# Designing an antibody Fv against prefoldin subunit beta

How does an antibody grip a surface that water already suits so well? This site on prefoldin subunit beta from Methanococcus maripaludis is helical and rich in glutamate, with a few nonpolar side chains among the charges. Covering a charged group strips away its water, and new interactions must repay that cost.

Target sequence: MELPANVQNQLMQFQQLQQQLQMIMYQKQQFETQLKEMEKAIEEMEKSGSDEVFKMAGGILIKRNKAEVKEELSERVETLQLRVTTFEKQEEKMQKRYTELQENLQKAMGQGQ

Starting design: VH: QVQLQESGPGLVKPSETLSLTCTVSGFSADSKPVHWVRQAPGKGLEWLGVILDPNLDLYNTPFTSRLTISVDTSKNQFSLKLSSVTAADTAVYYCARFLPIQRGHWGQGTLVTVSS VL: EIVLTQSPDFQSVTPKEKVTITCRASQSVSNYLHWYQQKPDQSPKLLIKHASELESGIPSRFSGSGSGTDFTLTINSLEAEDAATYYCQQGKKGPRTFGQGTKLEIK

Predicted structure:
Amino acid sequence: MELPANVQNQLMQFQQLQQQLQMIMYQKQQFETQLKEMEKAIEEMEKSGSDEVFKMAGGILIKRNKAEVKEELSERVETLQLRVTTFEKQEEKMQKRYTELQENLQKAMGQGQ
Amino acid sequence: QVQLQESGPGLVKPSETLSLTCTVSGFSADSKPVHWVRQAPGKGLEWLGVILDPNLDLYNTPFTSRLTISVDTSKNQFSLKLSSVTAADTAVYYCARFLPIQRGHWGQGTLVTVSS
Amino acid sequence: EIVLTQSPDFQSVTPKEKVTITCRASQSVSNYLHWYQQKPDQSPKLLIKHASELESGIPSRFSGSGSGTDFTLTINSLEAEDAATYYCQQGKKGPRTFGQGTKLEIK
């Protein structure tokens, strides 16, 4: 039994949207993980009594000024926070479209009776 | 030394587009996010949005349909455009760097009045 | 959106007194809560970052405390030049938000 062309197109769009939503959620999680790592590093640096820290670069530990490294990490934290929020809003938009398309498909397939 | 300075017309007619420029120095416009904030006379601070580049921008929800923030890295300039303005958009407009706030820097602000 | 609610909205104070301003967030902002001072016809000026870190050049009579949702700005011995409006601001979520402001006047 062949579905109407408009229903076939909507089903294809629904499947594509589901894949896009999963990709957005995955990308958001990647940035959230990086954000947590940077926040942990800053937290540990604040517990330290030293004014110096060691930074791993190419397999070598390099001594750096704590205040300078904390500033660098704080800048990365701001950027990561902004990126996570951007993906959260994309996720919300796609979730709405997903729900709407799912309801439309249910109507087209259930109410074609 | 980090500096930000707003510029633009002080008077805009209702229904037209408010257009402002923020010129920055002491950092590259493609290296740090710049935020826009406004303050209506006698009111508090209202965050409008932030941009570093076209792929990293975020607007306050009430403004998503009217507000465009852009960056021109060759001029070290940020721009704000707010369309369909009304008297409620009369405010002092600031551009600013927030975190990392070892030098939380705000421009001096520019007053924009929306009036016939 | 994270809503920040300051208390009080206004306070008339005598010099040398201790002043306390509170900021409550609608959800946790961890320690990403910052305090600004704004005098008439001036841009906001950062006082306290990350809840309790005093910004360079700010007098030690200013201090901040708190974490999560409840934060406090304290001025231990008020000076005349401290007459201003104070704002808290959260930097945890991308859409930054400000408290409604607390205006301090000198009696």

All structures and changes in binding described here are computed, not measured. Numbering is sequential along each chain, rather than following an antibody scheme. Binder residues are marked VH or VL, and unmarked residues belong to the target. Each variant is made from, and compared with, the running best, initially the starting design.

## Variant 1

VL Tyr32 hydrogen-bonds to Glu39 and rests against it and Val77, while VL Arg96 forms a salt bridge with Glu78. What do VL Tyr32Arg and VL Arg96Leu do?

Prediction: Binding is expected to stay about the same, and neither mutation is kept. VL Arg32 only grazes the target, and VL Leu96 trades the salt bridge for contact with Leu82. New contacts elsewhere, including a salt bridge from VH Asp53 to Arg83, may offset the losses.

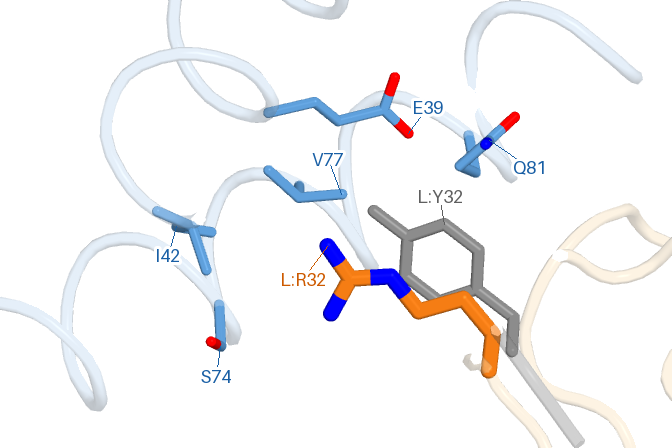
VL Tyr32Arg near Glu39, Ile42 and Val77, with the old side chain gray, the new one orange and target residues blue. Only one of the repeated predictions is pictured each time, with dashes for its possible hydrogen bonds; a bond that most other predictions lack is treated as absent in the text.

## Variant 2

VL Tyr32 lies against Glu39 and Val77, and the VL Gly94 backbone hydrogen-bonds to Thr85. How do VL Tyr32Trp and VL Gly94Ile fare?

Prediction: The calculation strongly favors this pair, which becomes the running best. VL Trp32 gives up the hydrogen bond to Glu39 but covers Glu39, Ile42 and Val77. VL Ile94 keeps the backbone bond and adds packing against Gln81 and Leu82. VH Arg97 also gains a salt bridge with Glu78. Burying more nonpolar surface probably helps, though neither mutation can be credited alone.

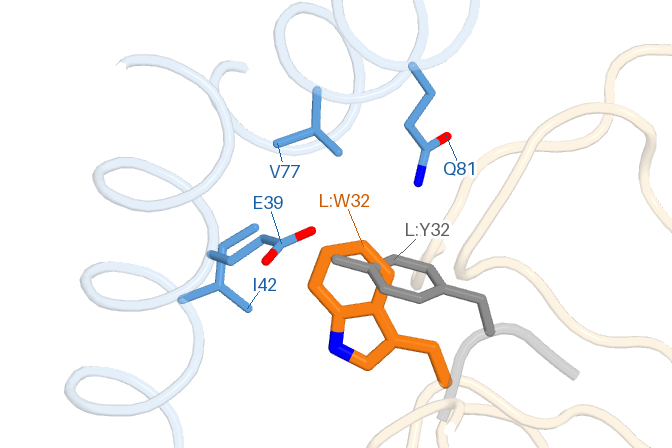
VL Tyr32Trp near Glu39, Ile42, Val77 and Gln81.

## Variant 3

VH Lys32 rests on Glu75 in a salt bridge, while VL Lys93 now just brushes Gln81. What follows from VH Lys32Arg and VL Lys93Arg?

Prediction: The calculation is essentially indifferent, so the running best stands. VH Arg32 preserves the Glu75 contacts, and VL Arg93 pairs with Glu88. That extra salt bridge may barely repay its cost in lost hydration.

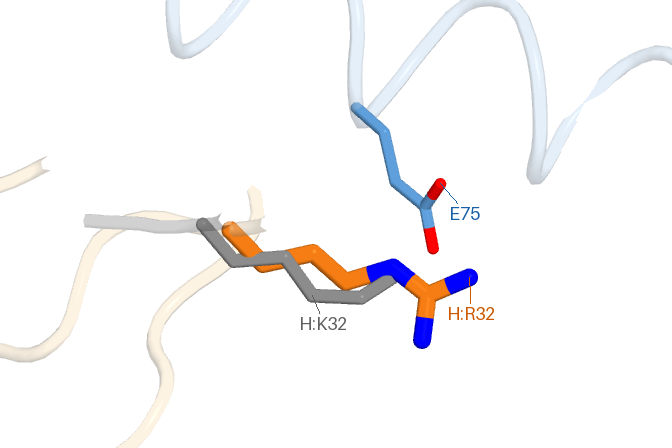
VH Lys32Arg beside Glu75.

## Variant 4

VH Phe98 scarcely reaches Glu78, and VL Asn31 has no stable partner on the target. Do VH Phe98Leu and VL Asn31Tyr change anything?

Prediction: Little change is expected, and both are dropped. VH Leu98 makes no lasting contact, while VL Tyr31 lies against Glu43 and Lys47. Packing lost elsewhere, including VH Pro100 on Val77, may cancel the gains.

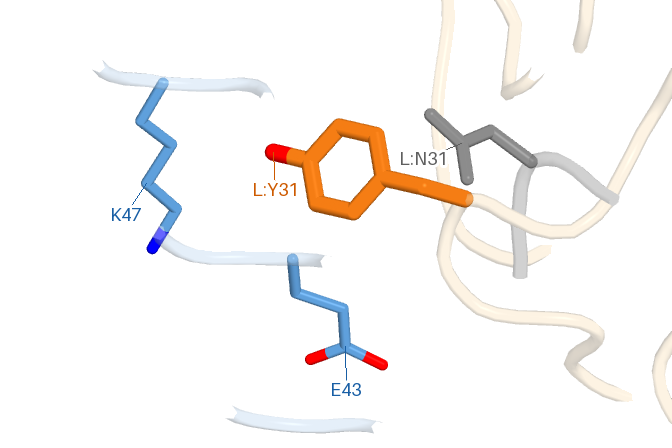
VL Asn31Tyr near Glu43 and Lys47.

## Variant 5

VH Ile101 sits against Ile42 and Ser74. VL Ile94 covers Gln81 and Leu82, its backbone bonded to Thr85. What happens with VH Ile101Leu and VL Ile94Ser?

Prediction: The pair is expected to hurt and is discarded. VH Leu101 only skims Glu71 and Glu75, and VL Ser94 hardly meets Leu82 and Thr85. Serine probably offers too little nonpolar surface, and leucine's different branching may fit less well.

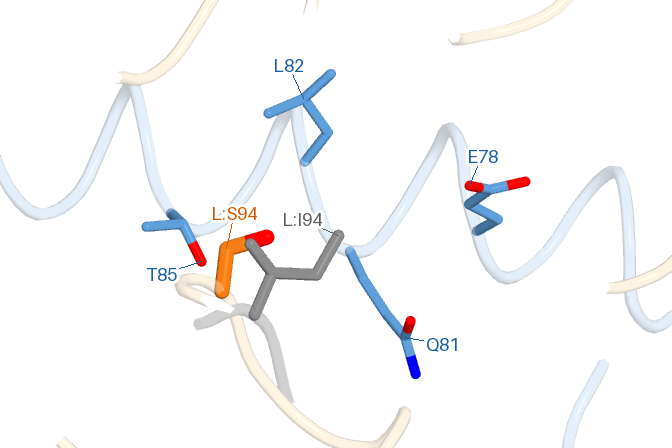
VL Ile94Ser near Gln81, Leu82 and Thr85.

## Variant 6

VL Lys92 makes a salt bridge with Glu39 and a backbone hydrogen bond to Gln81, while VL Pro95 has no steady contact. What about VL Lys92Tyr with VL Pro95Glu?

Prediction: This variant is favored by the calculation and becomes the running best. VL Tyr92 both hydrogen-bonds to Glu39 and lies against it, retaining the Gln81 bond. VL Glu95 only brushes Thr85 and Lys89, and VL Ile94 exchanges its Thr85 bond for packing. The contacts suggest that tyrosine usefully combines coverage with a polar partner, but replacing proline could also reshape the loop.

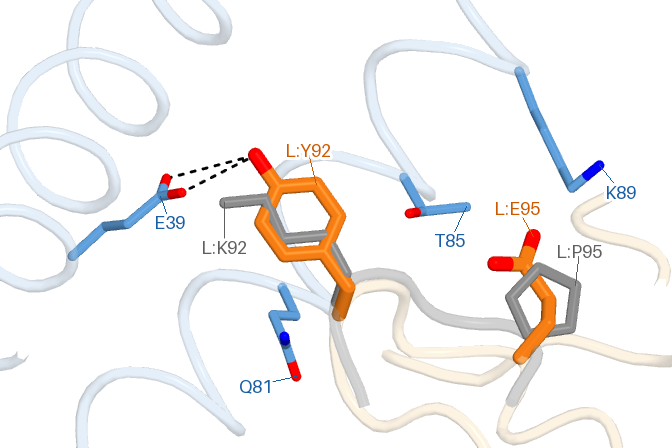
VL Lys92Tyr and VL Pro95Glu with Glu39, Gln81, Thr85 and Lys89.

## Variant 7

VH Leu58 spans Leu82, Thr85 and Lys89, and VH Leu99 rests on Glu75. How do VH Leu58Ser and VH Leu99Ile compare?

Prediction: The calculation disfavors them, so both leucines stay. VH Ser58 hydrogen-bonds to Lys89 but loses the packing. VH Ile99 meets Ser74 instead, while neighboring loop residues lose contact with Ile42, Val77 and Glu78. The new hydrogen bonding probably cannot replace that buried surface.

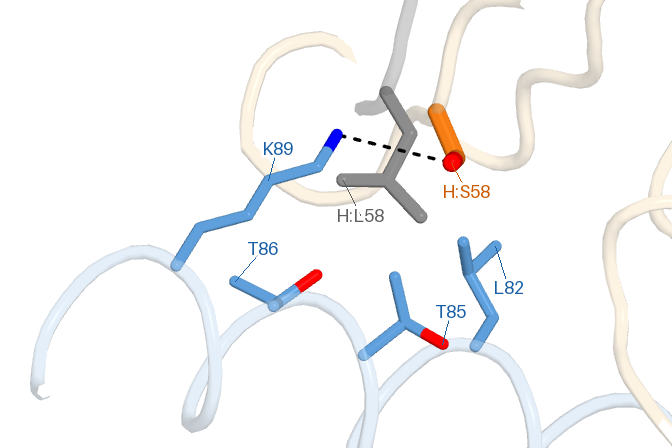
VH Leu58Ser near Leu82, Thr85, Thr86 and Lys89.

## Variant 8

VH Pro100 nestles against Ser74, Val77 and Glu78, while VL Tyr92 engages Glu39 and Gln81. What is the effect of VH Pro100Thr and VL Tyr92Asp?

Prediction: They are expected to hurt and are not kept. VH Thr100 merely grazes Glu75. VL Asp92 retains the backbone bond to Gln81 but puts a negative charge beside Glu39. Lost packing and repulsion may both contribute.

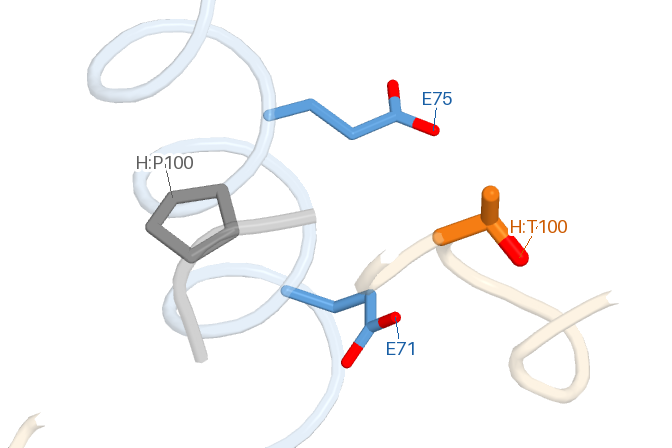
VH Pro100Thr near Glu71 and Glu75, with the old binder overlaid on the new pose.

## Variant 9

VH Arg97 pairs with Glu78, and VH Leu99 lies against Glu75. What do VH Arg97Phe and VH Leu99His bring?

Prediction: Disfavored by the calculation, this pair is set aside. VH His99 still covers Glu75, but VH Phe97 has no stable target contact. Losing its salt bridge is a plausible cause, even though VL Arg96 now pairs with Glu78.

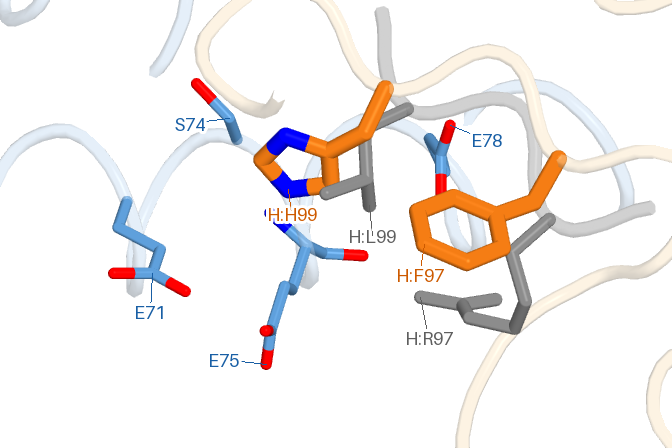
VH Leu99His and VH Arg97Phe with Glu71, Ser74, Glu75 and Glu78.

## Variant 10

VH Ile101 touches Ile42, Lys70 and Ser74, and VL Asn31 now hydrogen-bonds to Glu46. How does VH Ile101Leu fare alongside VL Asn31Val?

Prediction: Binding is expected to suffer, leaving the running best unchanged. VH Leu101 keeps only Ile42, VL Val31 has no lasting contact, and VL Tyr92 loses its hold on Glu39. Both altered shape and lost hydrogen bonds could matter.

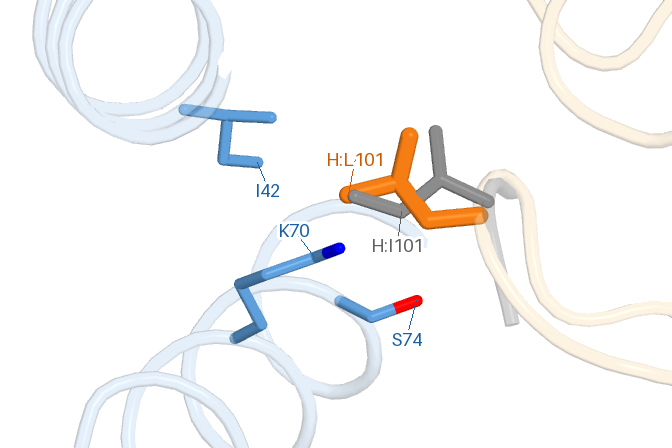
VH Ile101Leu near Ile42, Lys70 and Ser74.

## Variant 11

VH Phe98 just brushes Glu78, whereas VH Pro100 fits against Ser74, Val77 and Glu78. What results from VH Phe98Arg and VH Pro100Asn?

Prediction: The calculation disfavors the variant, and it is dropped. VH Arg98 forms salt bridges with Glu71 and Glu75, but VH Asn100 scarcely reaches Glu78, and VH Arg97 loses its bridge. Added charge pairs apparently do not make up for the loop's lost fit.

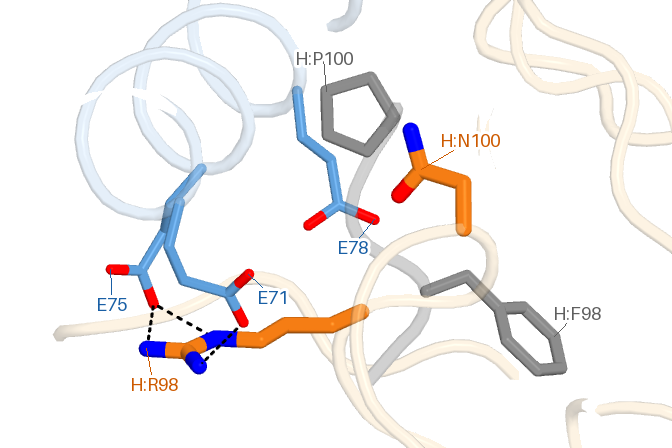
VH Pro100Asn and VH Phe98Arg near Glu71, Glu75 and Glu78, with the old binder overlaid on the new pose.

## Variant 12

VH Asp57 lightly touches Thr86, and VL Ile94 covers Gln81, Leu82 and Thr85. What happens with VH Asp57His and VL Ile94Leu?

Prediction: These mutations are expected to hurt, and neither is retained. VH His57 has no steady contact, while VL Leu94 meets the same residues as isoleucine. VH Leu58 loses Leu82, but other contacts appear, so the contacts do not clearly explain the result.

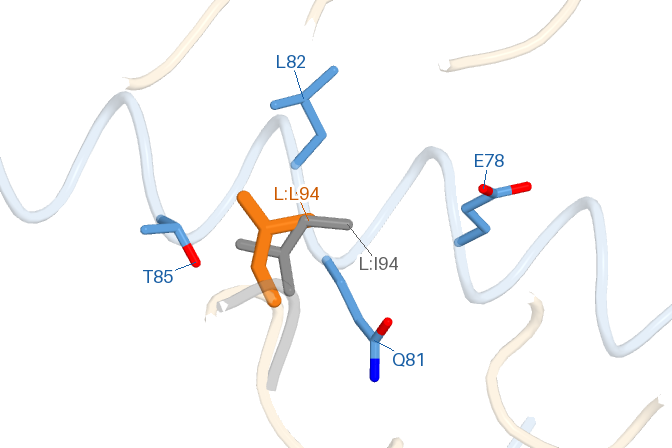
VL Ile94Leu near Gln81, Leu82 and Thr85.

## Variant 13

VH Pro33 rests against Glu78, and VH Leu99 against Glu75. How do VH Pro33Asn and VH Leu99Asn perform?

Prediction: The pair is strongly disfavored by the calculation and discarded. VH Asn33 hydrogen-bonds to Glu75 and Glu78, and VH Asn99 to Ser74. However, the salt bridges from VH Lys32 and VH Arg97 disappear. The amides may displace better partners while being costly to bury themselves.

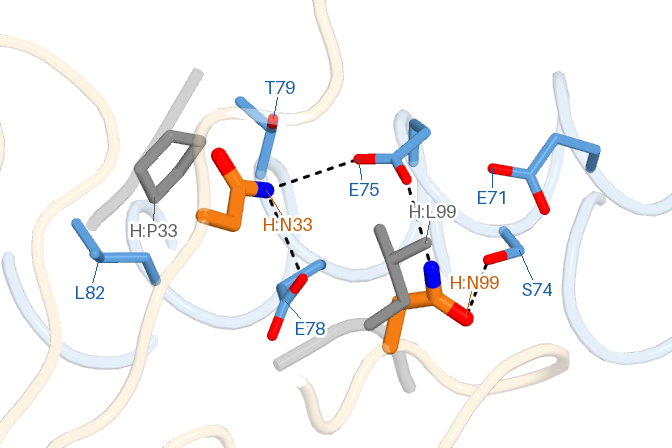
VH Leu99Asn and VH Pro33Asn near Ser74, Glu75 and Glu78.

## Variant 14

VH Lys32 forms a salt bridge with Glu75, and the VL Gly91 backbone bonds to Gln81. What do VH Lys32His and VL Gly91Thr do?

Prediction: They are expected to hurt, so the running best stands. VL Thr91 keeps the backbone bond. VH His32, probably neutral, meets Glu75 through packing and a hydrogen bond, and VL Arg96 replaces VH Arg97 at Glu78. Weaker charge pairing may be responsible.

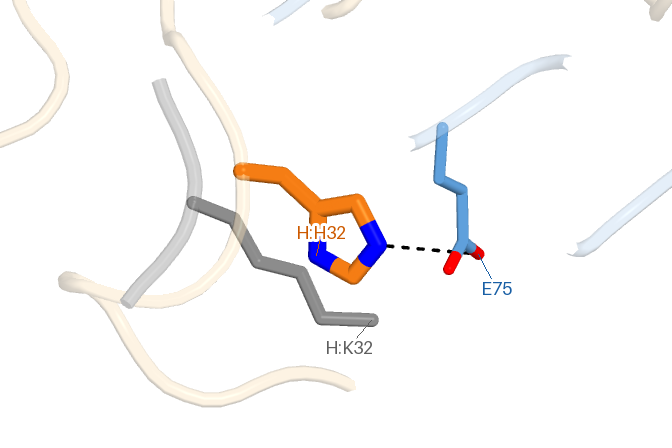
VH Lys32His beside Glu75.

## Variant 15

VH Leu58 contacts Leu82, Thr85 and Lys89, while VL Gly91 bonds to Gln81 through its backbone. What follows from VH Leu58Val and VL Gly91Leu?

Prediction: The calculation shows no clear preference, and neither is adopted. VH Val58 keeps Leu82 and Thr85, and VL Leu91 keeps the backbone bond. Unlike serine, valine seems to preserve enough nonpolar contact.

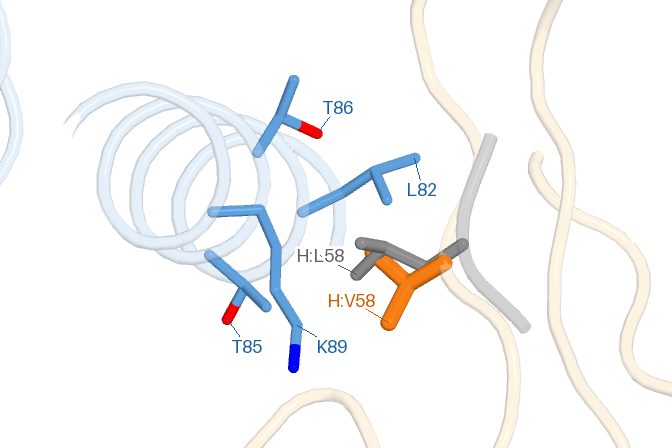
VH Leu58Val near Leu82, Thr85, Thr86 and Lys89.

## What this target wants from a binder

The overall best is variant 6, carrying VL Tyr32Trp, VL Lys92Tyr, VL Gly94Ile and VL Pro95Glu. It is predicted to bind far better than the start, with a confidently modelled interface.

Final design: VH: QVQLQESGPGLVKPSETLSLTCTVSGFSADSKPVHWVRQAPGKGLEWLGVILDPNLDLYNTPFTSRLTISVDTSKNQFSLKLSSVTAADTAVYYCARFLPIQRGHWGQGTLVTVSS VL: EIVLTQSPDFQSVTPKEKVTITCRASQSVSNWLHWYQQKPDQSPKLLIKHASELESGIPSRFSGSGSGTDFTLTINSLEAEDAATYYCQQGYKIERTFGQGTKLEIK

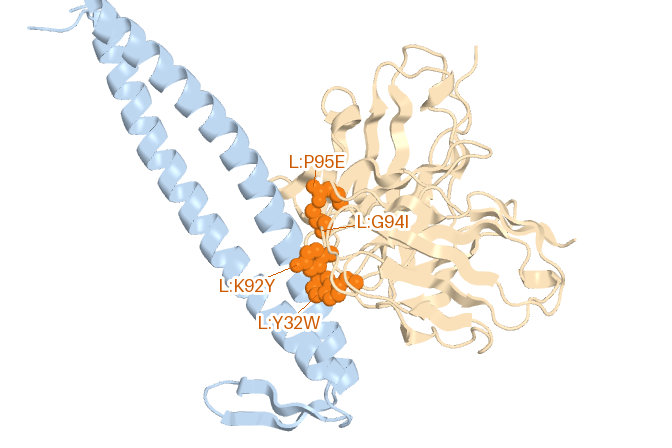
The final complex, with the target pale blue, the binder pale orange and side chains that differ from the start as orange spheres.

Because mutations came in pairs, preferences at single positions are inferences. In VL, the predictions favor broad packing: a large aromatic at VL 32 over Glu39, Ile42 and Val77, a hydrogen-bonding aromatic at VL 92 against Glu39, and isoleucine at VL 94 over Gln81, Leu82 and Thr85.

In VH, they favor a nonpolar side chain at VH 58 against Leu82, and the existing shapes of VH Pro33, VH Leu99, VH Pro100 and VH Ile101. They also favor positive charge in specific places: lysine or arginine at VH 32 for Glu75, and arginine at VH 97 for Glu78.

The predictions argue against small polar replacements at packing positions, an acid beside Glu39, and assuming that leucine and isoleucine are interchangeable. Even on this acidic surface, they favor close fit over simply adding salt bridges or hydrogen bonds.